# Interface changes in a minibinder against an HK97 gp10 family phage protein

The target is an HK97 gp10 family phage protein from Pseudodesulfovibrio senegalensis. Its site combines an exposed strand edge with the largely hydrophobic faces of neighbouring helices.

Target sequence: MHLGDNIMKMTTDINKALKQLNKAQRATERQLKKAMTKAAMQFEAESVKRSPIDEGHLQSSHRHKVEQNGSDTTAIVYIPTNSPASDYAIYMHEGTYTLGPTSLQKQGSVGVRVGKKYMERALLEEEDKIIATIVRELKRNLK

Starting 89-residue minibinder: MSEKEILLEFAKQKVEEIKEEAKKEGFEVTEEEIRKELMKEVKKRIIFELEKDDKGIYQIKITMKNSKDRPEGIAKLAIIWLSLKEQEE

Modelled complex:
Amino acid sequence: MHLGDNIMKMTTDINKALKQLNKAQRATERQLKKAMTKAAMQFEAESVKRSPIDEGHLQSSHRHKVEQNGSDTTAIVYIPTNSPASDYAIYMHEGTYTLGPTSLQKQGSVGVRVGKKYMERALLEEEDKIIATIVRELKRNLK
Amino acid sequence: MSEKEILLEFAKQKVEEIKEEAKKEGFEVTEEEIRKELMKEVKKRIIFELEKDDKGIYQIKITMKNSKDRPEGIAKLAIIWLSLKEQEE
């Protein structure tokens, strides 16, 4: 009686723990995907804000996605390399040019420098805010 | 049991494990001290990478790094839930 009762209790406890662990992992992965998607959208907006404007092609070429590889969750903000705008986007990021009137007007409106290195500058200037967004979205998704 | 309740219960269990380990090391730790250290660990796991091709920059990767070991991965992610619970209240 005592041995049989103890074995049954141990088996039930182990199964409950394994079930909770699996549920916690799946729930965590889902919440991370949601939070990282919001982070990607925010970073994309900050890169677009800093980019020069020419009929909106550079702005409209920005894309984002979220991938889950093993236990890691990765948000990616990119411009597709197979897009007609890809060579232009690379040149506008790395090249040397003078801002046209429309880009200068945008710069006055958005309150940040518009021009080269727009993705790099978005990263350097907004990293802490993006981290804060990930944390805030995880809290929001738990409510 | 809701997803939130599952994650909070798991996080509570991990906090108790940390307190018990600290006692074995001869220390008493408060829940607030645990939360601060766990938040530092969360921030260390958010990695930004700028990727370039031969022509220039075309993408940014933002990665939340977790352990590949399932139990260890859940423990690290429970750090996020514990920190968020503190702000929730």

All structures and effects described here are model predictions, untested by experiment. Initially, binder strand 2 pairs with target T73, A75 and V77, strand 1 lies against the target surface from E120 to I134, and the binder's helices cover the regions around target A24 and L138. Each mutant is made from, and compared with, the baseline, meaning the best design so far.

## The paired strand and flanking helices

The predicted effect of K61S on target engagement is neutral. On binder strand 2, lysine rests against target T74 and I76, whereas serine only grazes them and A75. The long side chain appears dispensable, and the baseline is kept.

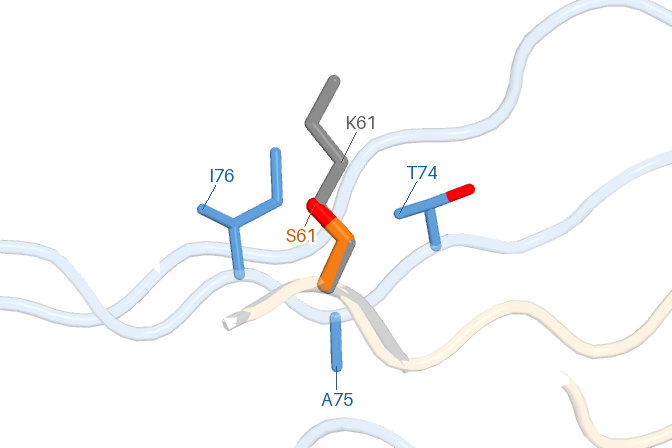
K61S beside target T74, A75 and I76, with the old side chain gray, the new one orange and target residues blue. Dashes in these pictures mark polar contacts in a single prediction; the discussion ignores those that don't recur across predictions.

Our model estimates that I80M leaves binding about the same. This helix 3 isoleucine has no stable target contact. Methionine reaches target L138, but the pose shifts and binder helix 1 gives up contacts with target K23 and A24.

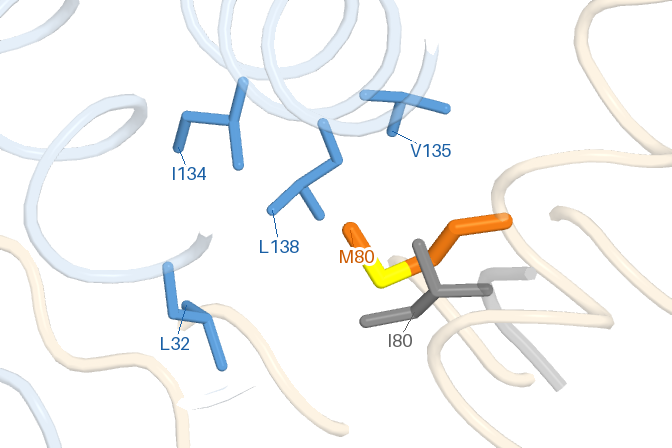
I80M with target L32, I134, V135 and L138.

Swapped into the baseline, K4R/K61G is predicted to impair binding. Binder K4 originally hydrogen-bonds to the backbone of target L142 and K143, while K61 lies across the target strand. The mutant cannot be placed reliably. Since serine is tolerated at position 61, glycine's flexibility may loosen strand 2, although the arginine could also contribute.

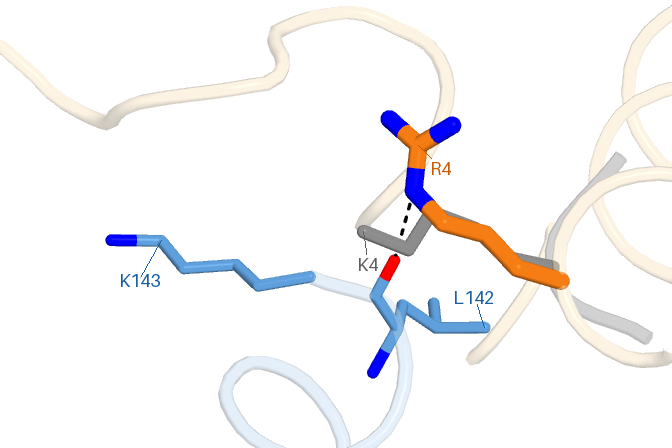
K4R with target L142 and K143.

Predicted engagement with I60N/I80T falls far below the baseline. Binder I60 normally sits among target F43, M119 and L123, while I80 has no regular partner. No dependable pose emerges for the mutant. Burying polar asparagine in that hydrophobic pocket is a plausible cause, though its effect is not separated from the threonine's.

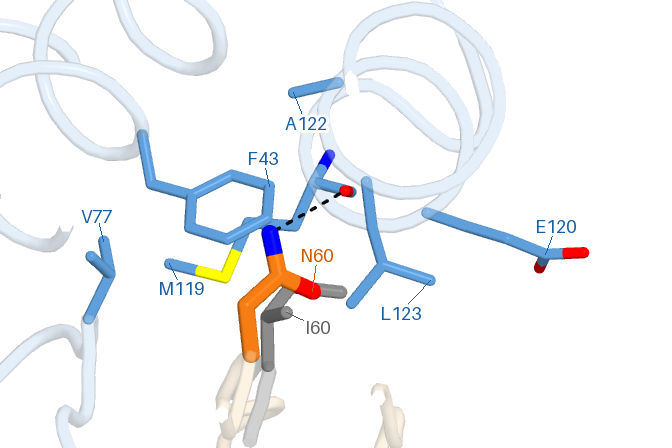
I60N with target F43, V77, M119 and L123.

The model estimates that I6M makes little difference to binding. This helix 1 side chain moves from target K23 and A24 to L21 as the pose shifts. The helix finds other new contacts but loses the salt bridge from binder E3 to target R30, so gains and losses may cancel.

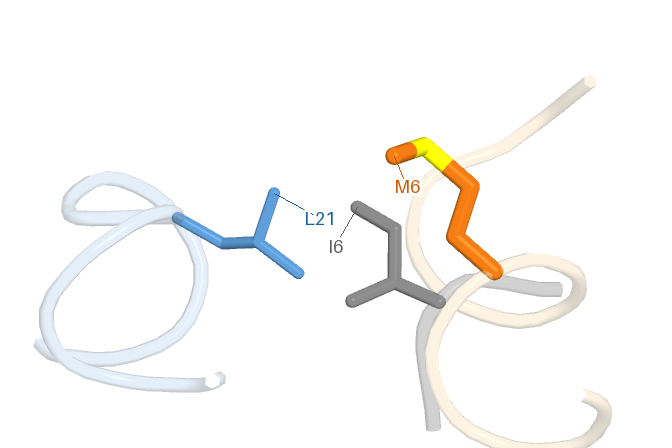
I6M near target L21, with the old binder overlaid on the new pose.

Introduced into the baseline, Y58P is predicted to boost binding, and it is carried forward. The strand 2 tyrosine only brushes target Y78, I79 and M119, whereas proline settles against target H93. Its compact ring may fit better here or restrain the backbone, outweighing the lost contact between binder Q59 and target I76.

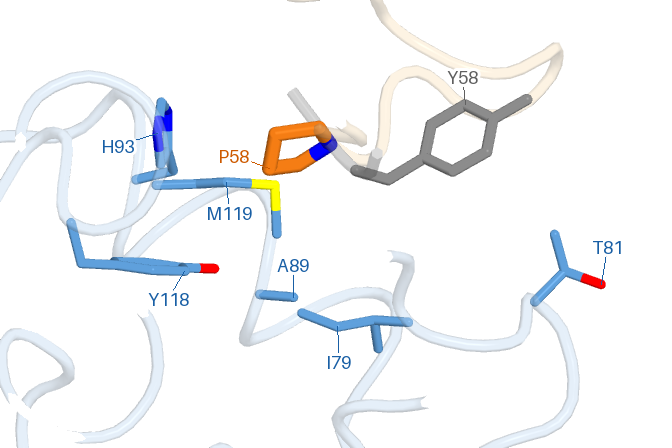
Y58P with target I79, H93, Y118 and M119.

Computed engagement with E17K/I60L is comparable to the new baseline. Position 17 on binder helix 1 has no lasting target contact with either residue. Leucine at 60 retains packing with target F43 and L123 and the backbone hydrogen bond to V77, suggesting that the pocket accepts a similar aliphatic group.

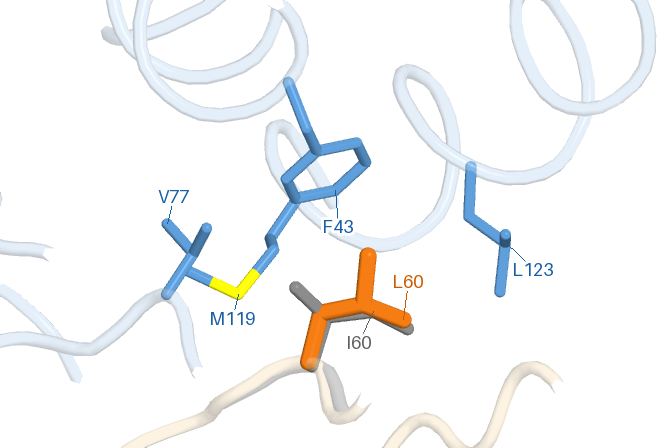
I60L with target F43, V77, M119 and L123.

Our model finds binding essentially unchanged by I60V/K61Q. Valine keeps the contacts with target F43, M119 and L123 and the pairing with V77, while glutamine takes over lysine's place against target T74 and I76. Both changes are tolerated together, but neither is adopted.

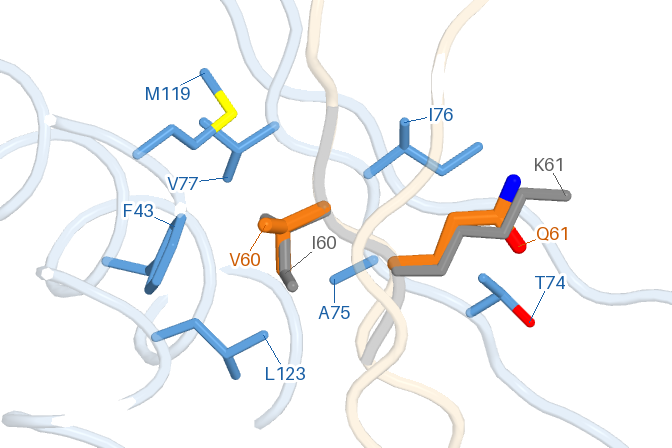
I60V/K61Q with target F43, T74, I76, V77, M119 and L123.

## The helical face and adjoining positions

Placed in the baseline, E9D/E25K is not expected to alter binding. On binder helix 1, shortening E9 removes a marginal contact with target Q20, and position 25 has no consistent partner with either charge. Both positions appear peripheral.

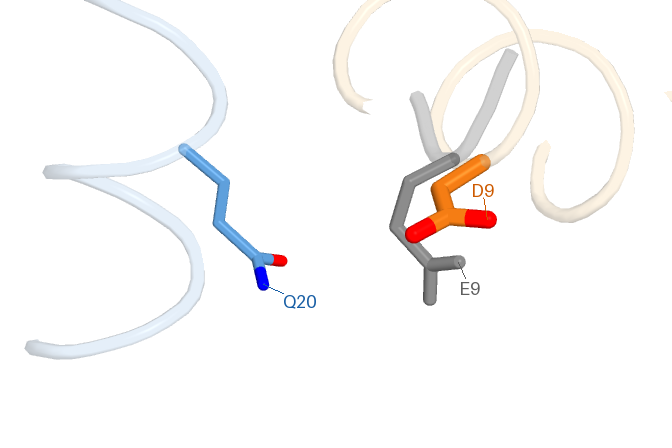
E9D with target Q20.

The modelled effect of K4E/K85S on engagement is negligible. Binder residue 4 trades a glancing contact with target L142 for a salt bridge to K139, while residue 85 on helix 3 remains unengaged. The pose shifts, adding a bridge from binder K43 to target D128 but removing helix 1 contacts with target K23, A24 and R30.

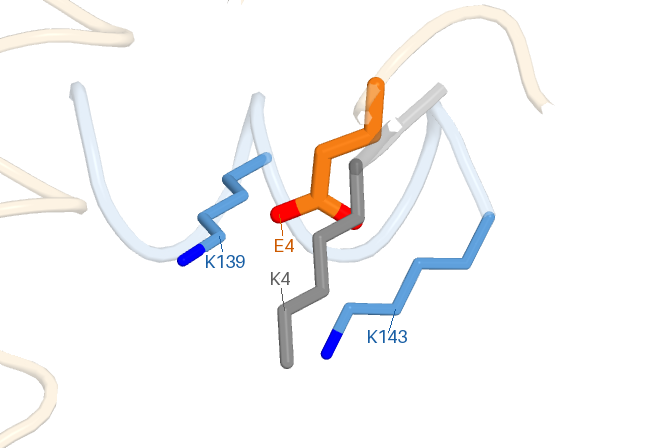
K4E near target K139 and K143, with the old binder overlaid on the new pose.

Our model estimates that M39I/A75L greatly boosts binding, and both changes join Y58P in the baseline. On binder helix 2, isoleucine touches target V135 more lightly than methionine does. On helix 3, leucine just reaches target L32, where alanine has no stable contact. Elsewhere, binder K43 gains packing against target I131 and V135, and binder I79 against target Q31, while helix 1 loses some contacts.

The light direct contacts do not explain so large a gain. The pair may reseat the binder's helices, but neither change can be credited alone.

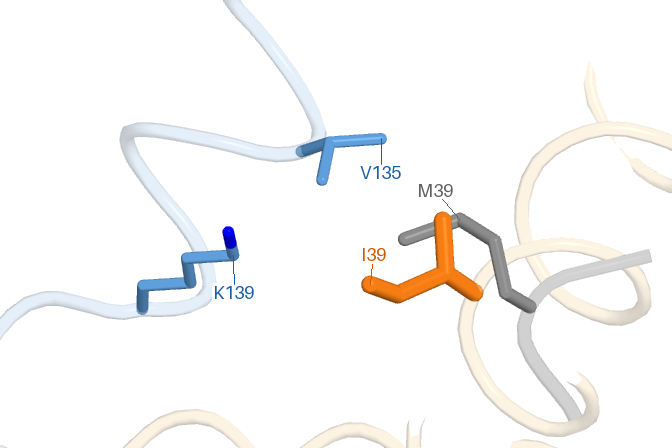
M39I with target V135 and K139.

Swapped into this baseline, E3S/K4M is predicted to impair binding severely. Binder E3 skims target K23 and K4 hydrogen-bonds to the backbone of target L142, but neither replacement holds a contact. Binder helix 3 also loses packing against target T28, Q31 and L142, suggesting that the disturbance spreads beyond helix 1.

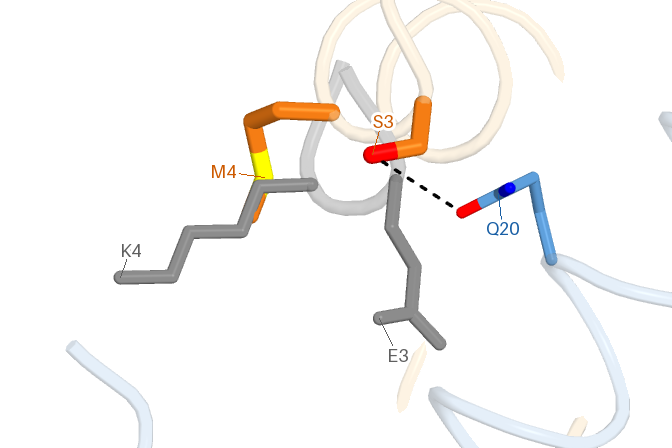
E3S/K4M near target Q20, with the old binder overlaid on the new pose.

Predicted engagement is sharply reduced by W81R. In this baseline the helix 3 tryptophan has no persistent target contact, and arginine makes none either. The pose nevertheless shifts, and binder I46 loses target I131, among other rearrangements. The aromatic ring may support the binder's own fold in a way that a charged side chain cannot.

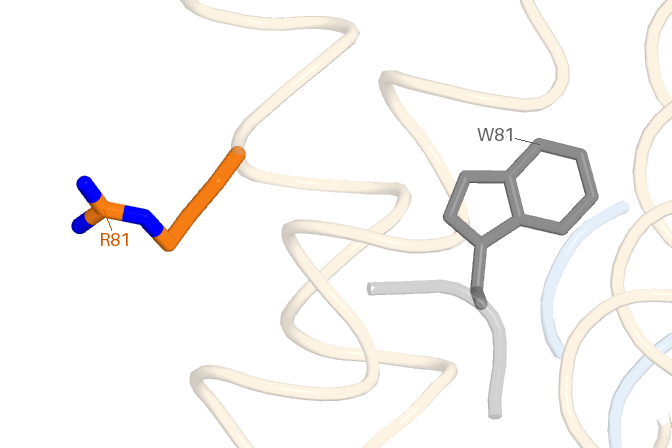
W81R, with the old binder overlaid on the new pose and no target residue close enough to draw.

The model estimates that L7D/I62T diminishes binding. Binder residue 7 exchanges packing against target A24 for a salt bridge to K139 in a shifted pose. On strand 2, threonine preserves the contact with target M36 and the backbone bond to A75. Making either position polar could be costly, and the new bridge evidently does not compensate.

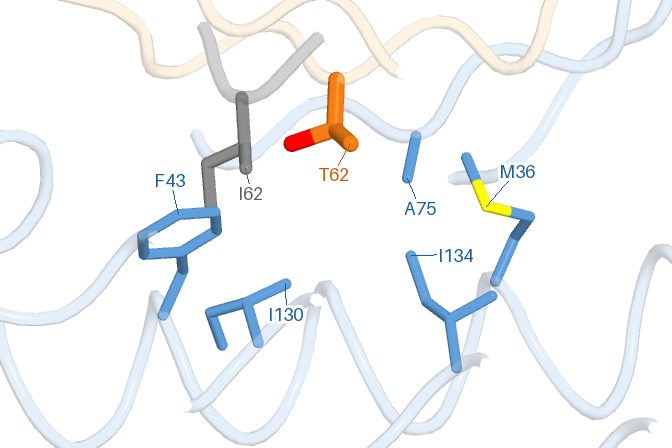
I62T with target M36, F43, A75, I130 and I134.

Introduced into the baseline, P71I is expected to weaken binding. This binder loop proline now lacks a regular target contact, and isoleucine only grazes target L21. Binder helix 3 loses contacts with target Q31 and L142, so proline's rigidity may help position the helix that follows it.

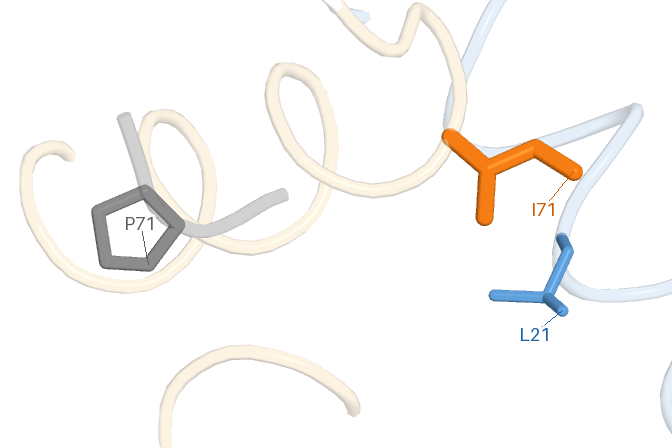
P71I near target L21, with the old binder overlaid on the new pose.

Computed engagement with K76I/S83K is lower than the baseline's. On binder helix 3, K76 lies against target Q25 and T28, and S83 against target L142. Neither replacement keeps those contacts, and binder I79 also parts from target T28 and Q31. The helix seems to fit less well, though either change could be responsible.

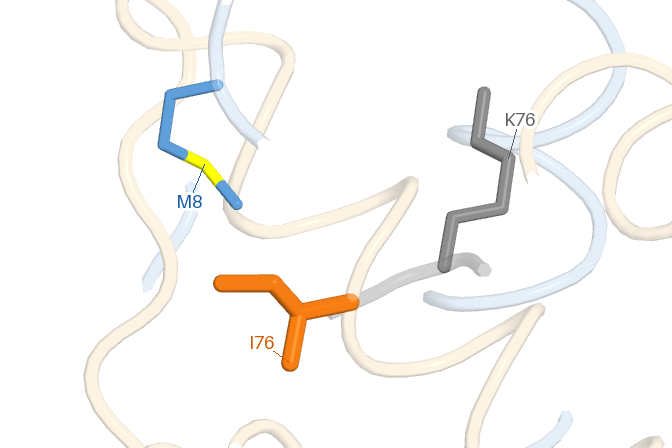
K76I near target M8, with the old binder overlaid on the new pose.

## The hydrophobic face of the strands

Our model estimates that I46E/I60Y greatly diminishes binding. In the baseline, binder I46 on strand 1 meets target I131 and I134, and binder I60 meets target F43 and L123. The mutant's placement is too uncertain to assign contacts. A charge against hydrophobic residues, an oversized ring in the pocket, or both could account for the loss.

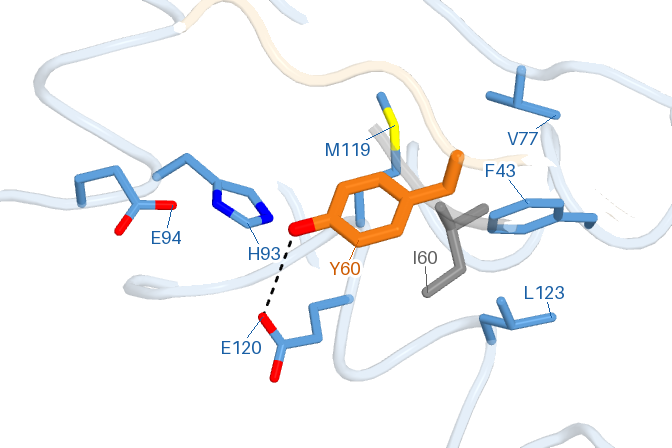
I60Y with target F43, V77, M119 and L123.

Swapped into the baseline, F48K/I80V is predicted to impair binding. The strand 1 phenylalanine spans target L123, E127, I130 and I131. Lysine keeps only E127 and I130, forming a salt bridge with the former. Binder residue 80 loses target T28, and the pose shifts. The charge pair seems insufficient to replace the packing lost across the two positions.

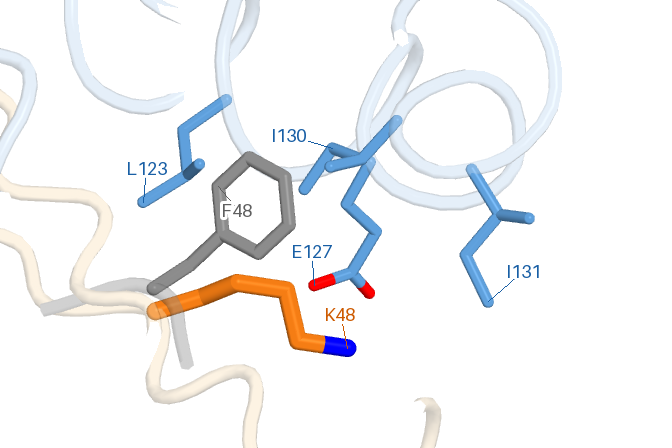
F48K with target L123, E127, I130 and I131.

Predicted engagement with I57M is comparable to the baseline, which is retained. The strand 2 isoleucine contacts target I79, T81, S86 and I90, and methionine exchanges T81 for A89 while keeping the rest. This patch appears to accommodate either hydrophobic shape.

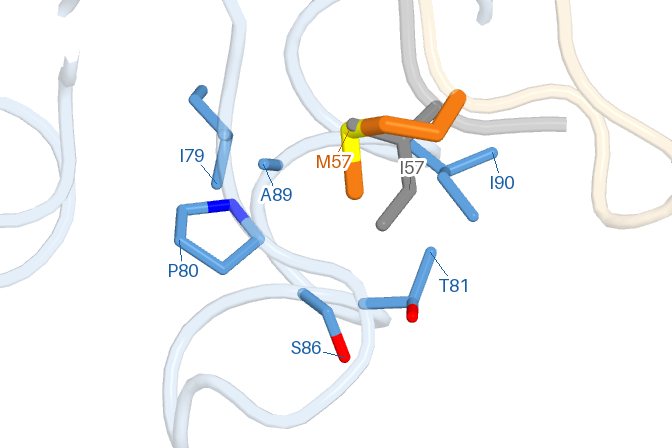
I57M with target I79, T81, S86, A89 and I90.

## The interface as a whole

The best design carries M39I/Y58P/A75L. It is predicted to bind far better than the starting design, and its interface is modelled with confidence.

Final sequence: MSEKEILLEFAKQKVEEIKEEAKKEGFEVTEEEIRKELIKEVKKRIIFELEKDDKGIPQIKITMKNSKDRPEGILKLAIIWLSLKEQEE

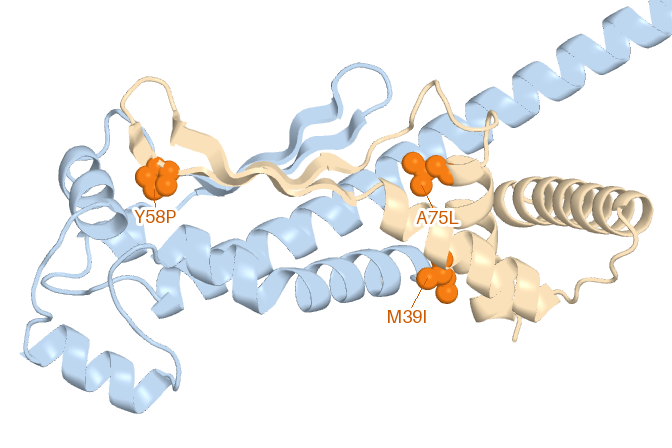
The final complex, with the target pale blue, the binder pale orange and side chains that differ from the start as orange spheres.

The predictions favor a binder that pairs its backbone at positions 60, 62 and 64 with target V77, A75 and T73, and covers the adjacent helices with hydrophobic side chains. Binder position 60 suits isoleucine, leucine or valine, supported by nonpolar I46, F48, I62 and M64. Position 57 accepts isoleucine or methionine, proline is preferred to tyrosine at 58, and position 61 tolerates lysine, serine or glutamine.

On the binder's helical side, the predictions favor I39 together with L75, with K43 against target I131 and V135. Binder K76, I79, I80, S83 and L84 then cover the surface around target T28 and L142. Binder P71 and W81 are worth keeping despite their lack of stable target contacts, as is the E3/K4 pair in this arrangement.

The predictions argue against polar or charged residues on the binder's hydrophobic strand face, a bulky aromatic at 60 and glycine at 61, although each of these cautions rests on paired changes. They also give no support to trading packing for a new salt bridge.